The starting design was an antibody Fv that sat against a largely helical face of the cohesin loading complex subunit SCC4 homolog, holding on mainly through its heavy chain (VH) rather than its light chain (VL). Every structure and binding effect described here was predicted by computation, not measured.

The target sequence: MLAAVLPTTNPIVSSSSQEQARWWLPYYTKWAMENDHSQPLTGKQALNILHMAIEPILAHGAVLDKGRAMFLVAKCQVASAASYSPQKKTEALESAILNLNEAKTYFGMVDCKEQIRDILYLQARLYNSLGRVQERNKCSMLFRQIHQELPSHGVSLLLRL

The starting design: VH: EVQLVESGGGLEQPGGSLRLSCAGSGFKVSRSTLTWVRQAPGKGLEWVSSINGLTFDEYYADSVKGRFTISRDNSKNTLYLQMNSLRAEDTAVYYCAKRSYTYLPGGRIRKTPVWGQGTTVTVSS VL: DIVMTQSPLSLPVTPGEPASISCRSSQSLLNSNGNTYLDWYLQKSGQSPQLLIYLASNRASGVPDRFSGSGSGTDFTLKISRVEAEDVGFYYCMQSTNSRLTFGQGTKLEIK

Predicted structure:
């Protein structure tokens, strides 16, 4: 999970994805050099790296990178919350929901409907964990609306596989 | 622009309680590392407490641990310092501070901390 | 906690002359990432502290180049090549090597 949410240096990644990941690379490389680890990062370790990067990315990064950064922060906060006390867990989940709202705004600016759909799914899960049924139901409804707009609902093309 | 405004200072008796506020603007308290620093009259700067906004880890100077609690209200974008069991030596101007970075062309990063103006706490009989 | 010790604690200077302030830490401020987490602050009368130097030697935005920082490990120096009247105030070194910050006692710089 954590390796999948951090920027990659894999040379197979497309040139546009590599360029968009350039803002992350110095911070990830610095962390790797400092820790000399091959193991996946914990959510808290990832948050400590992101702590150095988030303000520069939000000030100067491309809109897509801003969305990715805020989405990554939220996912790392959710991953960390499992080890927290109940009070701290609630705070972490509420913070994650706010960060997801910002990510949705950025992804909306560049019409990244798949990312917005994934964010709504996560927000529904978070609202459910918080017992906020009305907000959960709203996120689920919006998730279904975007899912229906995506090209993958053309099932006949997939059946020819 | 990033700004910090402290409030809630005042006069208290030893053993009393006081809550300081630090209202943030131009940034999100919910993802910032924020710090309380105090300065007793005629004395130097003393770190009091910090909170990491992303991990929620809280840190306290030994002189205040167990008596002071750092916290945030993200909906009001405000940092707090709850001060209980006040002592005369807690008399000081209390500053809140934010670590801030300016990203420059070519990938350089410049450290640009922001400090509030301070709020005065006086603890006396 | 890392103890920060400044010297001198009082520094009267004639305008136009150089000044030098020493700061020593009880343990190394060098991180494995190669950074040395030492900052210098100036606090003028009635004002909040202002950052002069970060990471031992980097001047903060808007700080005149007559200010310079040097040192490594446990021994650090702030130099002012030519003191001006506006430089009067209290100077503090501060370490941020870990999550528990500590300041030096302060050095009062004043004009003779």
């Amino acid at each position: 999970m954590l390796a999948a949410v951090l920027p990659t240096t894999n040379p197979i990644v497309s040139s546009s994805s590599q360029e968009q990941a350039r803002w992350w690379l110095p911070y990830y490389t610095k962390w790797a050099m400092e820790n000399d680890h091959s193991q996946p990062l914990t959510g808290k370790q990832a948050l400590n790296i992101l702590h150095m990067a988030i303000e520069p990315i939000l000030a100067h990064g491309a809109v897509l990178d801003k969305g990715r950064a805020m989405f990554l922060v939220a996912k790392c906060q959710v991953a960390s919350a499992a080890s927290y006390s109940p009070q701290k867990k609630t705070e972490a989940l509420e913070s994650a929901i706010l960060n997801l709202n910002e990510a949705k705004t950025y992804f909306g600016m560049v019409d990244c409907k798949e990312q917005i759909r994934d964010i709504l799914y996560l927000q529904a899960r978070l609202y459910n964990s918080l017992g906020r049924v009305q907000e959960r139901n709203k996120c689920s409804m919006l998730f279904r609306q975007i899912h229906q707009e995506l090209p993958s609902h053309g099932v006949s093309l997939l059946l020819r596989l | 622009e990033v700004q910090l405004v402290e409030s809630g200072g005042g006069l208290e008796q030893p053993g009393g309680s006081l809550r300081l506020s630090c209202a943030g603007s131009g940034f999100k308290v919910s993802r910032s590392t924020l710090t309380w620093v105090r300065q007793a009259p005629g004395k130097g700067l003393e770190w009091v407490s910090s909170i990491n906004g992303l991990t929620f880890d809280e840190y306290y100077a030994d002189s205040v641990k167990g008596r002071f609690t750092i916290s945030r209200d993200n909906s009001k974008n405000t940092l707090y310092l709850q001060m209980n069991s006040l002592r005369a030596e807690d008399t000081a101007v209390y500053y809140c501070a934010k670590r801030s970075y300016t990203y420059l062309p070519g990938g350089r990063i410049r450290k640009t901390p922001v400090w509030g103006q301070g709020t005065t706490v006086t603890v006396s009989s | 906690d890392i103890v920060m010790t400044q010297s001198p604690l009082s520094l009267p200077v004639t305008p136009g002359e150089p000044a030098s302030i020493s700061c020593r830490s009880s343990q190394s401020l060098l991180n494995s990432n190669g950074n040395t987490y030492l900052d210098w602050y100036l606090q003028k009368s009635g004002q909040s502290p202002q950052l002069l130097i970060y990471l031992a030697s980097n001047r903060a935005s808007g700080v005149p180049d007559r200010f310079s920082g040097s040192g490594s490990g446990t021994d650090f120096t702030l130099k002012i090549s030519r003191v001006e009247a506006e430089d009067v105030g209290f100077y503090y070194c501060m370490q941020s090597t870990n999550s528990r910050l500590t300041f030096g006692q302060g050095t009062k710089l004043e004009i003779k």

Residues are numbered sequentially along each chain, not by an antibody scheme. In CDR-H2, VH Leu54 and Thr55 lay against target Leu47, while VH Phe56 rested on the helix running from target Lys88 to Ser95. VH Thr33 and Arg99 hydrogen-bonded to target His51. Salt bridges joined VH Arg31, Arg72 and Lys98 to target Glu102, Glu91 and Glu55, respectively. From CDR-H3, VH Tyr103 reached target Trp23 and Pro56, and VH Ile109 touched target Tyr27.

The first design carried VH D57E, lengthening a CDR-H2 aspartate that formed salt bridges with target Lys44 and Lys88. After this swap, the complex was predicted to form about as readily as before. The binder shifted, and the glutamate lay against Lys44, keeping that salt bridge but losing the one to Lys88. Closer packing on one lysine may have made up for releasing the other. The starting sequence remained the working design, the one on which further swaps were made.

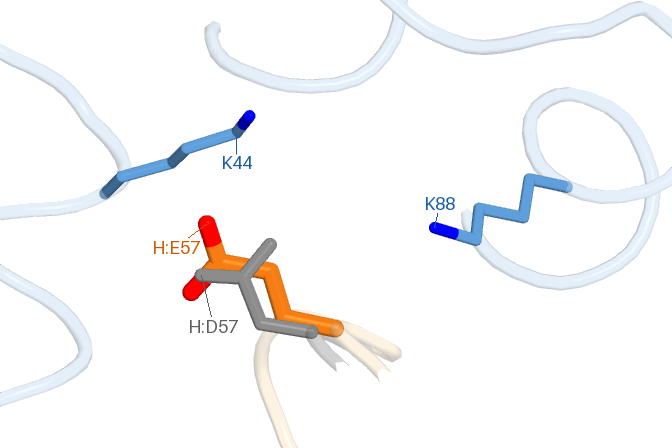
VH D57E beside target Lys44 and Lys88, with the old side chain in gray, the new one in orange and target residues in blue. Here and below, any dashes link polar atoms that lie close in one sampled model; the text goes by what most predictions agree on, which may be fewer bonds.

Next came VH S30I, at a CDR-H1 serine that had no lasting contact with the target. With isoleucine there, the modelled binder appeared to bind less tightly. The new side chain did reach target Leu98, but a greasy, branched residue may have been a poor match for the polar groups around that leucine. The swap was dropped.

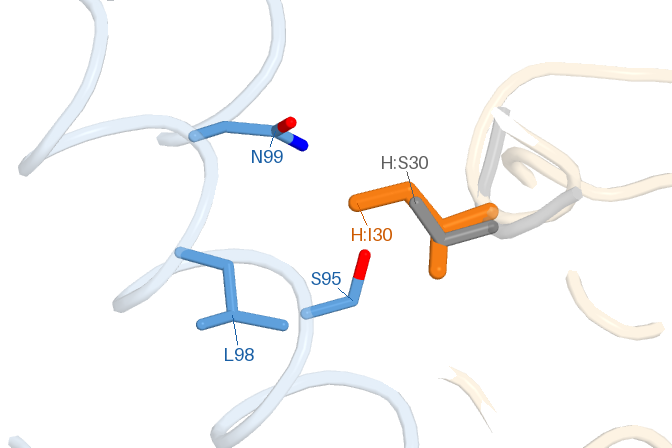
VH S30I with target Ser95, Leu98 and Asn99.

Another change was made in CDR-H2: VH N52Y, at an asparagine that only grazed target Asn48 and His51. The predicted outcome for binding was a decline. The tyrosine found no stable partner, and the binder moved. VH Tyr103 picked up target Met52, but VH Phe56 lost target Lys88, and the salt bridge between VH Arg72 and target Glu91 broke. The ring was probably too bulky to fit without disturbing its neighbours, and asparagine stayed.

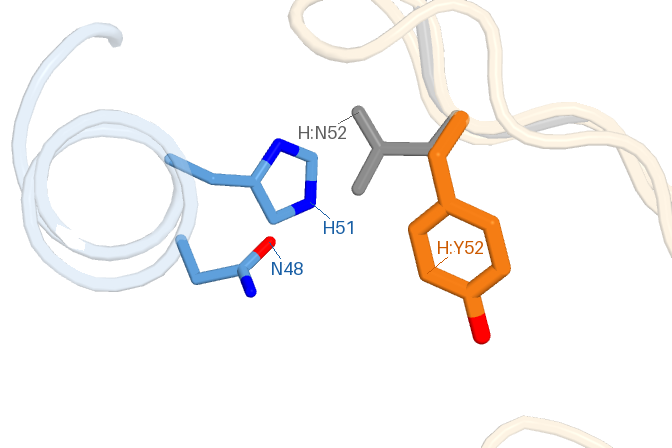
VH N52Y with target Asn48 and His51.

The binder was then altered by VH S30R, replacing the same unengaged serine in CDR-H1. Its computed grip on the target tightened. In an adjusted pose, the arginine lay along target Leu98, hydrogen-bonded to Asn99 and formed a salt bridge with Glu102, while VH Tyr103 gained contact with target Met52. Arginine seemed to suit this mixed patch because it offers both a hydrocarbon stem for the leucine and a charged tip for the polar residues. This became the working design.

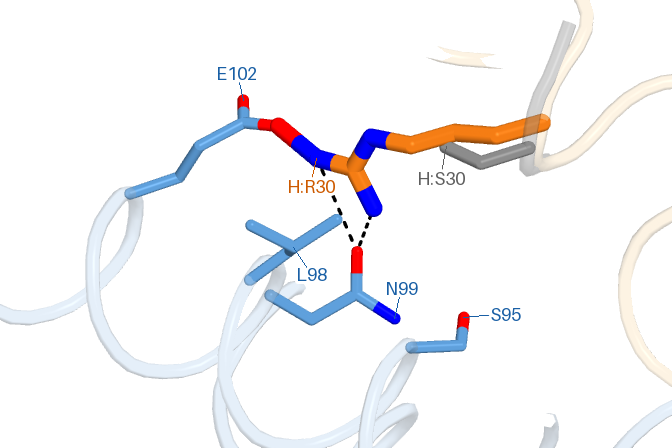
VH S30R with target Ser95, Leu98, Asn99 and Glu102.

VH R30G removed the side chain that now touched target Leu98, Asn99 and Glu102. Judged against the working design, its predicted effect on binding was a reduction. Glycine held none of those partners, the pose changed, and VH Tyr103 came away from target Met52. The missing arginine contacts were the simplest explanation, though a more flexible loop could have contributed. Arg30 was kept in VH.

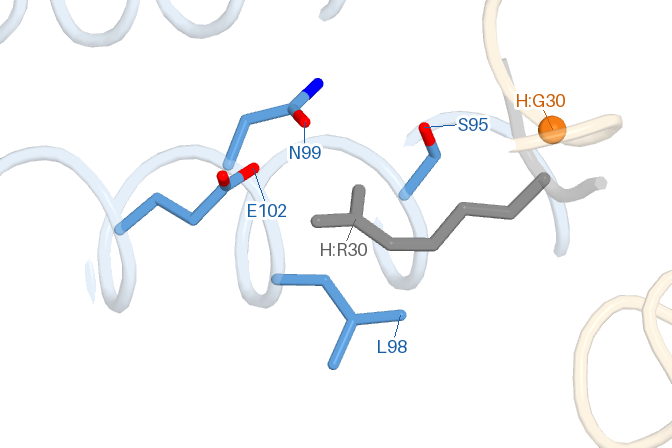
VH R30G with target Ser95, Leu98, Asn99 and Glu102.

The next design, VH D57N, put a neutral amide in place of the aspartate that bridged target Lys44 and Lys88. What it produced was weaker predicted binding. The asparagine hydrogen-bonded to Lys88, but both salt bridges were gone, and as the binder shifted, VH Thr55 lost its contact with target Lys44. Since glutamate had been tolerated, negative charge seemed to matter more here than exact size. The aspartate was retained.

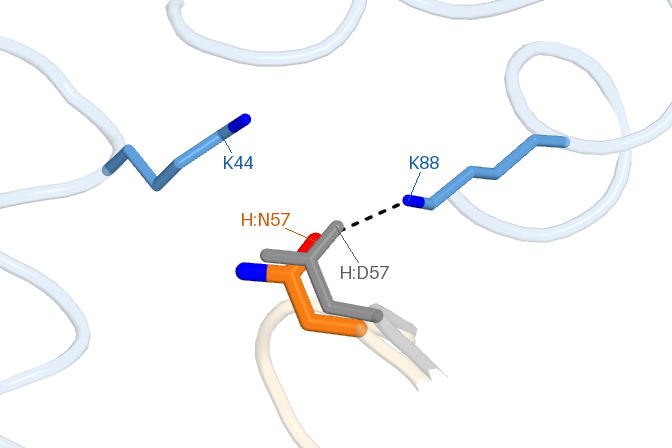
VH D57N with target Lys44 and Lys88.

VH R30F offered an aromatic ring to the arginine's partners, target Leu98, Asn99 and Glu102. With this swap, the complex was expected to form less readily. The phenylalanine leaned on Leu98 and Asn99 but could supply neither the hydrogen bond nor the salt bridge. A hydrogen bond from VH Arg99 to target His51, gained in the shifted pose, evidently did not compensate. Together with the isoleucine result, this suggested that hydrophobic contact alone was not enough at this site. The working design kept its arginine.

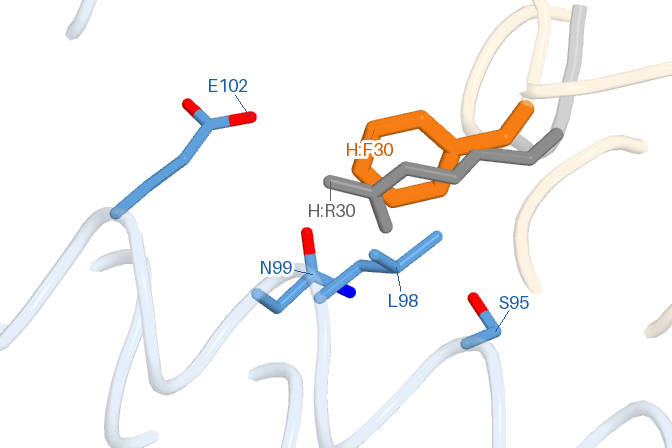
VH R30F with target Ser95, Leu98, Asn99 and Glu102.

In CDR-H3, VH Y103F took the hydroxyl off a tyrosine that rested against target Met52. With it, the binder appeared in the prediction to bind more tightly. The pose shifted, and the phenylalanine settled against target Ala21, Trp24 and Pro56. These largely nonpolar surroundings plausibly favored a plain ring, because burying a hydroxyl without a hydrogen-bond partner is costly. The swap joined VH S30R in the working design.

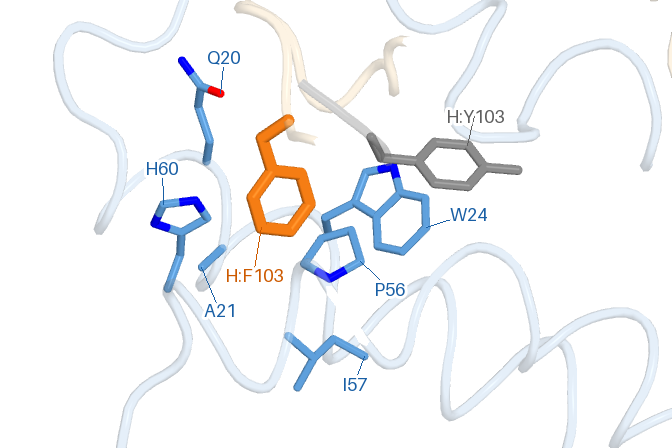
VH Y103F, with the old binder laid onto the new pose, near target Ala21, Trp24, Pro56 and Ile57.

A change was then made farther along that loop: VH I109L, at an isoleucine touching target Trp24 and Met52. The computed outcome for binding was essentially no change. Leucine kept Met52 and let go of Trp24, while VH Asp57 gained packing against target Lys44. The two similarly sized hydrophobic side chains seemed to serve about equally well, and the swap was not carried forward from this design.

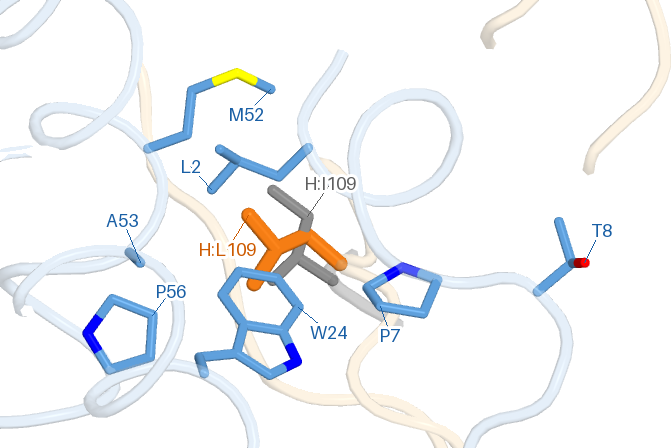
VH I109L among target residues including Trp24, Met52, Ala53 and Pro56.

On the light chain, the binder was altered by VL N31H, at a CDR-L1 asparagine with no consistent target contact. Its predicted grip stayed about as it was. Histidine did not engage the target either, so the position was probably too remote to matter much. The working design was unchanged.

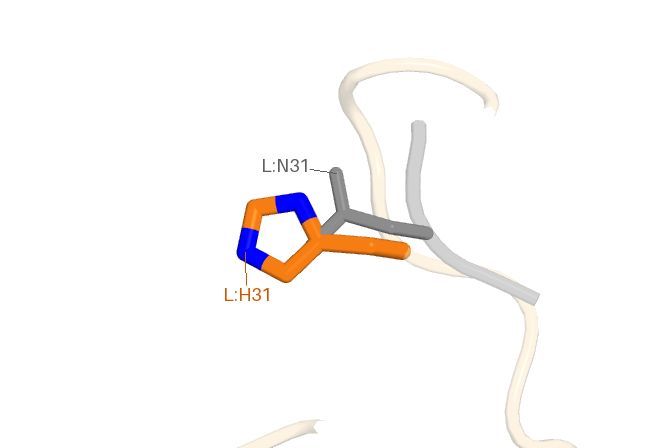
VL N31H, with no target residue close enough to be drawn.

Nearby, VL N33Y replaced an asparagine that touched target Ala3. Relative to the working design, the modelled effect on binding was roughly neutral. The tyrosine merely brushed target Ile49. Elsewhere, VH Thr33 lost its packing and hydrogen bonds with target His51, while VH Tyr101 gained hydrogen bonds to target His51 and Glu55, and VH Leu54 reached target Val73. These gains and losses may have cancelled out. The swap was set aside.

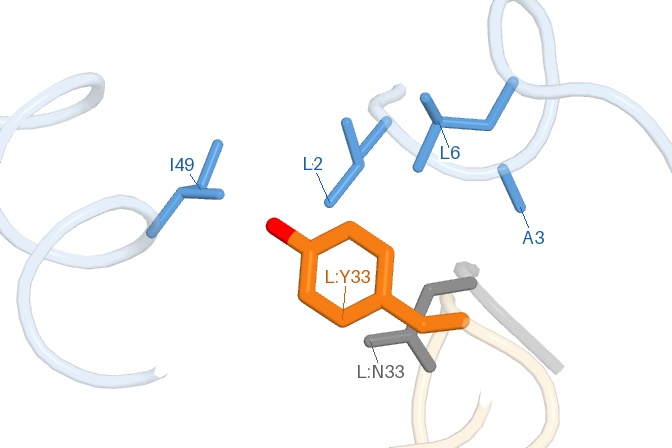
VL N33Y with target Leu2, Ala3, Leu6 and Ile49.

One design combined VH L54I with VL S32G. The leucine nestled against target Leu47 and His51 and made a backbone hydrogen bond to Gln77, whereas the serine had no regular partner on the target. What the pair produced was far weaker predicted binding. Yet isoleucine kept the leucine's contacts and added packing on Gln77, glycine remained unengaged, and the only loss elsewhere was the packing of VH Thr33 on target His51. The contacts did not explain so large a drop. Branching close to the backbone might have strained CDR-H2, or glycine might have loosened CDR-L1, but neither swap was tested alone. Both were discarded.

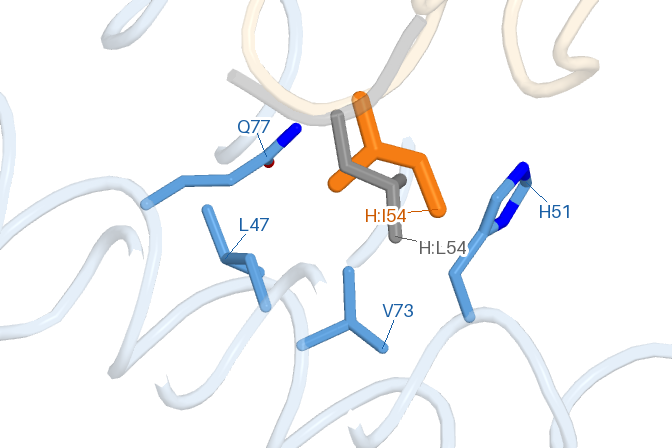
VH L54I with target Leu47, His51, Val73 and Gln77.

VH F103L exchanged the ring that touched target Ala21, Trp24 and Pro56 for a smaller aliphatic group. The complex was predicted to form about as readily with this swap as without it. Leucine held on to Pro56 alone. Set beside the tyrosine and phenylalanine results, this suggested that nonpolar character counted for more here than aromaticity. Phenylalanine stayed in the working design.

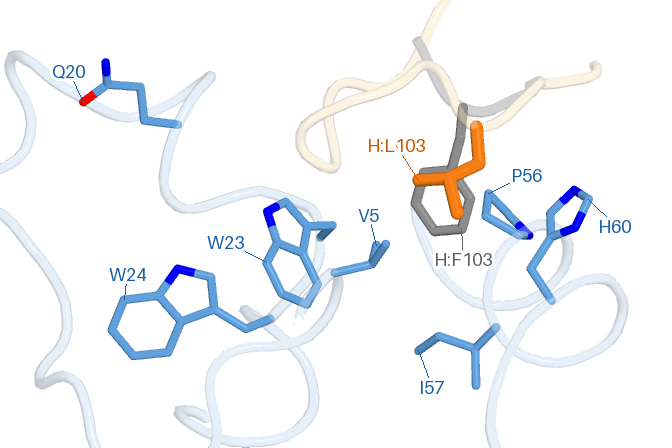
VH F103L among target residues including Trp23, Trp24, Pro56 and Ile57.

Another design paired VH R99M with VH I109L. In the working design, the arginine lay against target His51 and the isoleucine against target Trp24 and Met52. With both swaps, the modelled binder appeared to bind more tightly. Methionine made no persistent target contact and leucine touched only Met52, but the pose changed around them. VH Thr102 met target Pro56, while VH Phe103 left target Ala21 and Pro56, reached Tyr27 and formed a backbone-to-backbone hydrogen bond with Met52. Because I109L alone had been neutral on the same background, the gain probably needed R99M, by itself or together with the leucine. It may have acted indirectly, by letting CDR-H3 settle differently. Both swaps entered the working design.

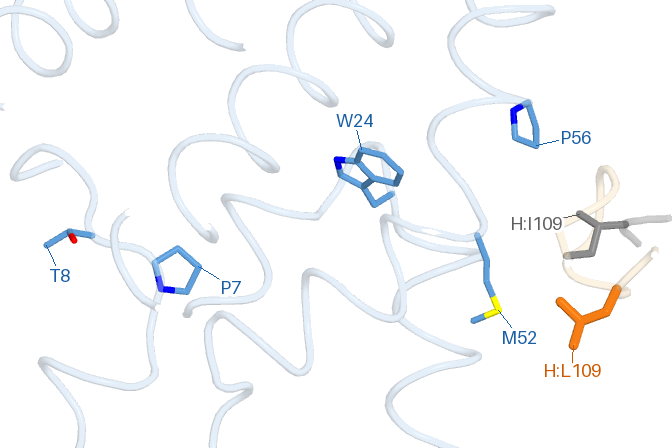
VH I109L with target Pro7, Thr8, Trp24, Met52 and Pro56.

Back in CDR-H2, a change was made to the ring lying across target Lys88, Glu91, Ala92 and Ser95: VH F56L. The predicted outcome for binding was no real change. Leucine kept all of those contacts except Ser95, and VH Arg30 lost its hydrogen bond to target Asn99. A smaller hydrophobic side chain apparently covered enough of this helix. The working design retained phenylalanine.

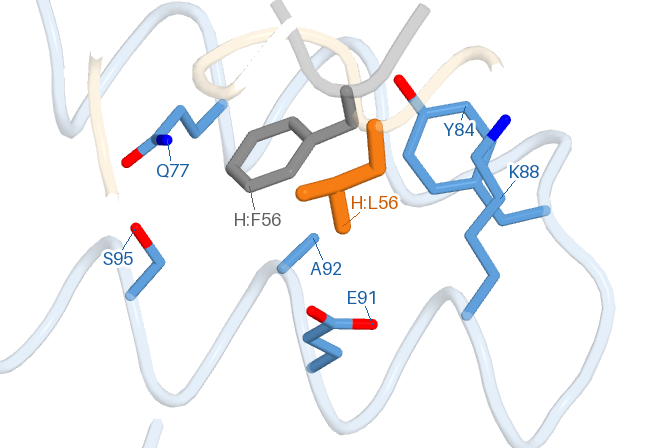
VH F56L among target residues including Lys88, Glu91, Ala92 and Ser95.

The best design overall carried S30R, R99M, Y103F and I109L, all in VH. It was predicted to bind far better than the starting design, and its interface was modelled with confidence.

Its sequence: VH: EVQLVESGGGLEQPGGSLRLSCAGSGFKVRRSTLTWVRQAPGKGLEWVSSINGLTFDEYYADSVKGRFTISRDNSKNTLYLQMNSLRAEDTAVYYCAKMSYTFLPGGRLRKTPVWGQGTTVTVSS VL: DIVMTQSPLSLPVTPGEPASISCRSSQSLLNSNGNTYLDWYLQKSGQSPQLLIYLASNRASGVPDRFSGSGSGTDFTLKISRVEAEDVGFYYCMQSTNSRLTFGQGTKLEIK

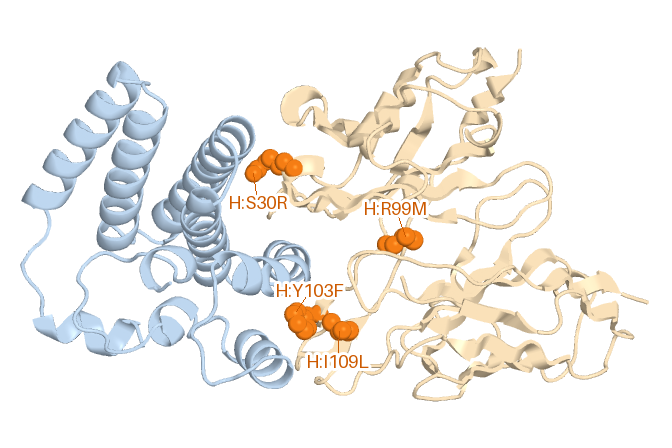
The whole final complex, with the target in pale blue, the binder in pale orange and the side chains that differ from the start as orange spheres.

Against this target, the predictions favored a VH interface that combined hydrophobic packing with matched charges. At VH position 30 they preferred arginine, which served target Leu98, Asn99 and Glu102 at once. At VH position 57 they preferred an acid, aspartate or glutamate, near target Lys44 and Lys88. VH Arg31, Arg72 and Lys98 paired with target glutamates, and VH Thr33 and Thr55 helped hold the surface around target His51 and Leu47, although none of these was varied.

For packing, the predictions favored a nonpolar side chain at VH position 103, whose phenylalanine ended up among target Tyr27, Ile49, Met52 and Ala53. Leucine did about as well as phenylalanine when tried there and at VH position 56. Methionine at VH position 99, alongside leucine at 109, was favored without steadily touching the target, while the single VL swaps offered no gain. The changes to avoid, by these predictions, were glycine or a purely hydrophobic residue at VH position 30, loss of the charge at VH 57, a bulky ring in place of VH Asn52, and the combination of VH L54I with VL S32G.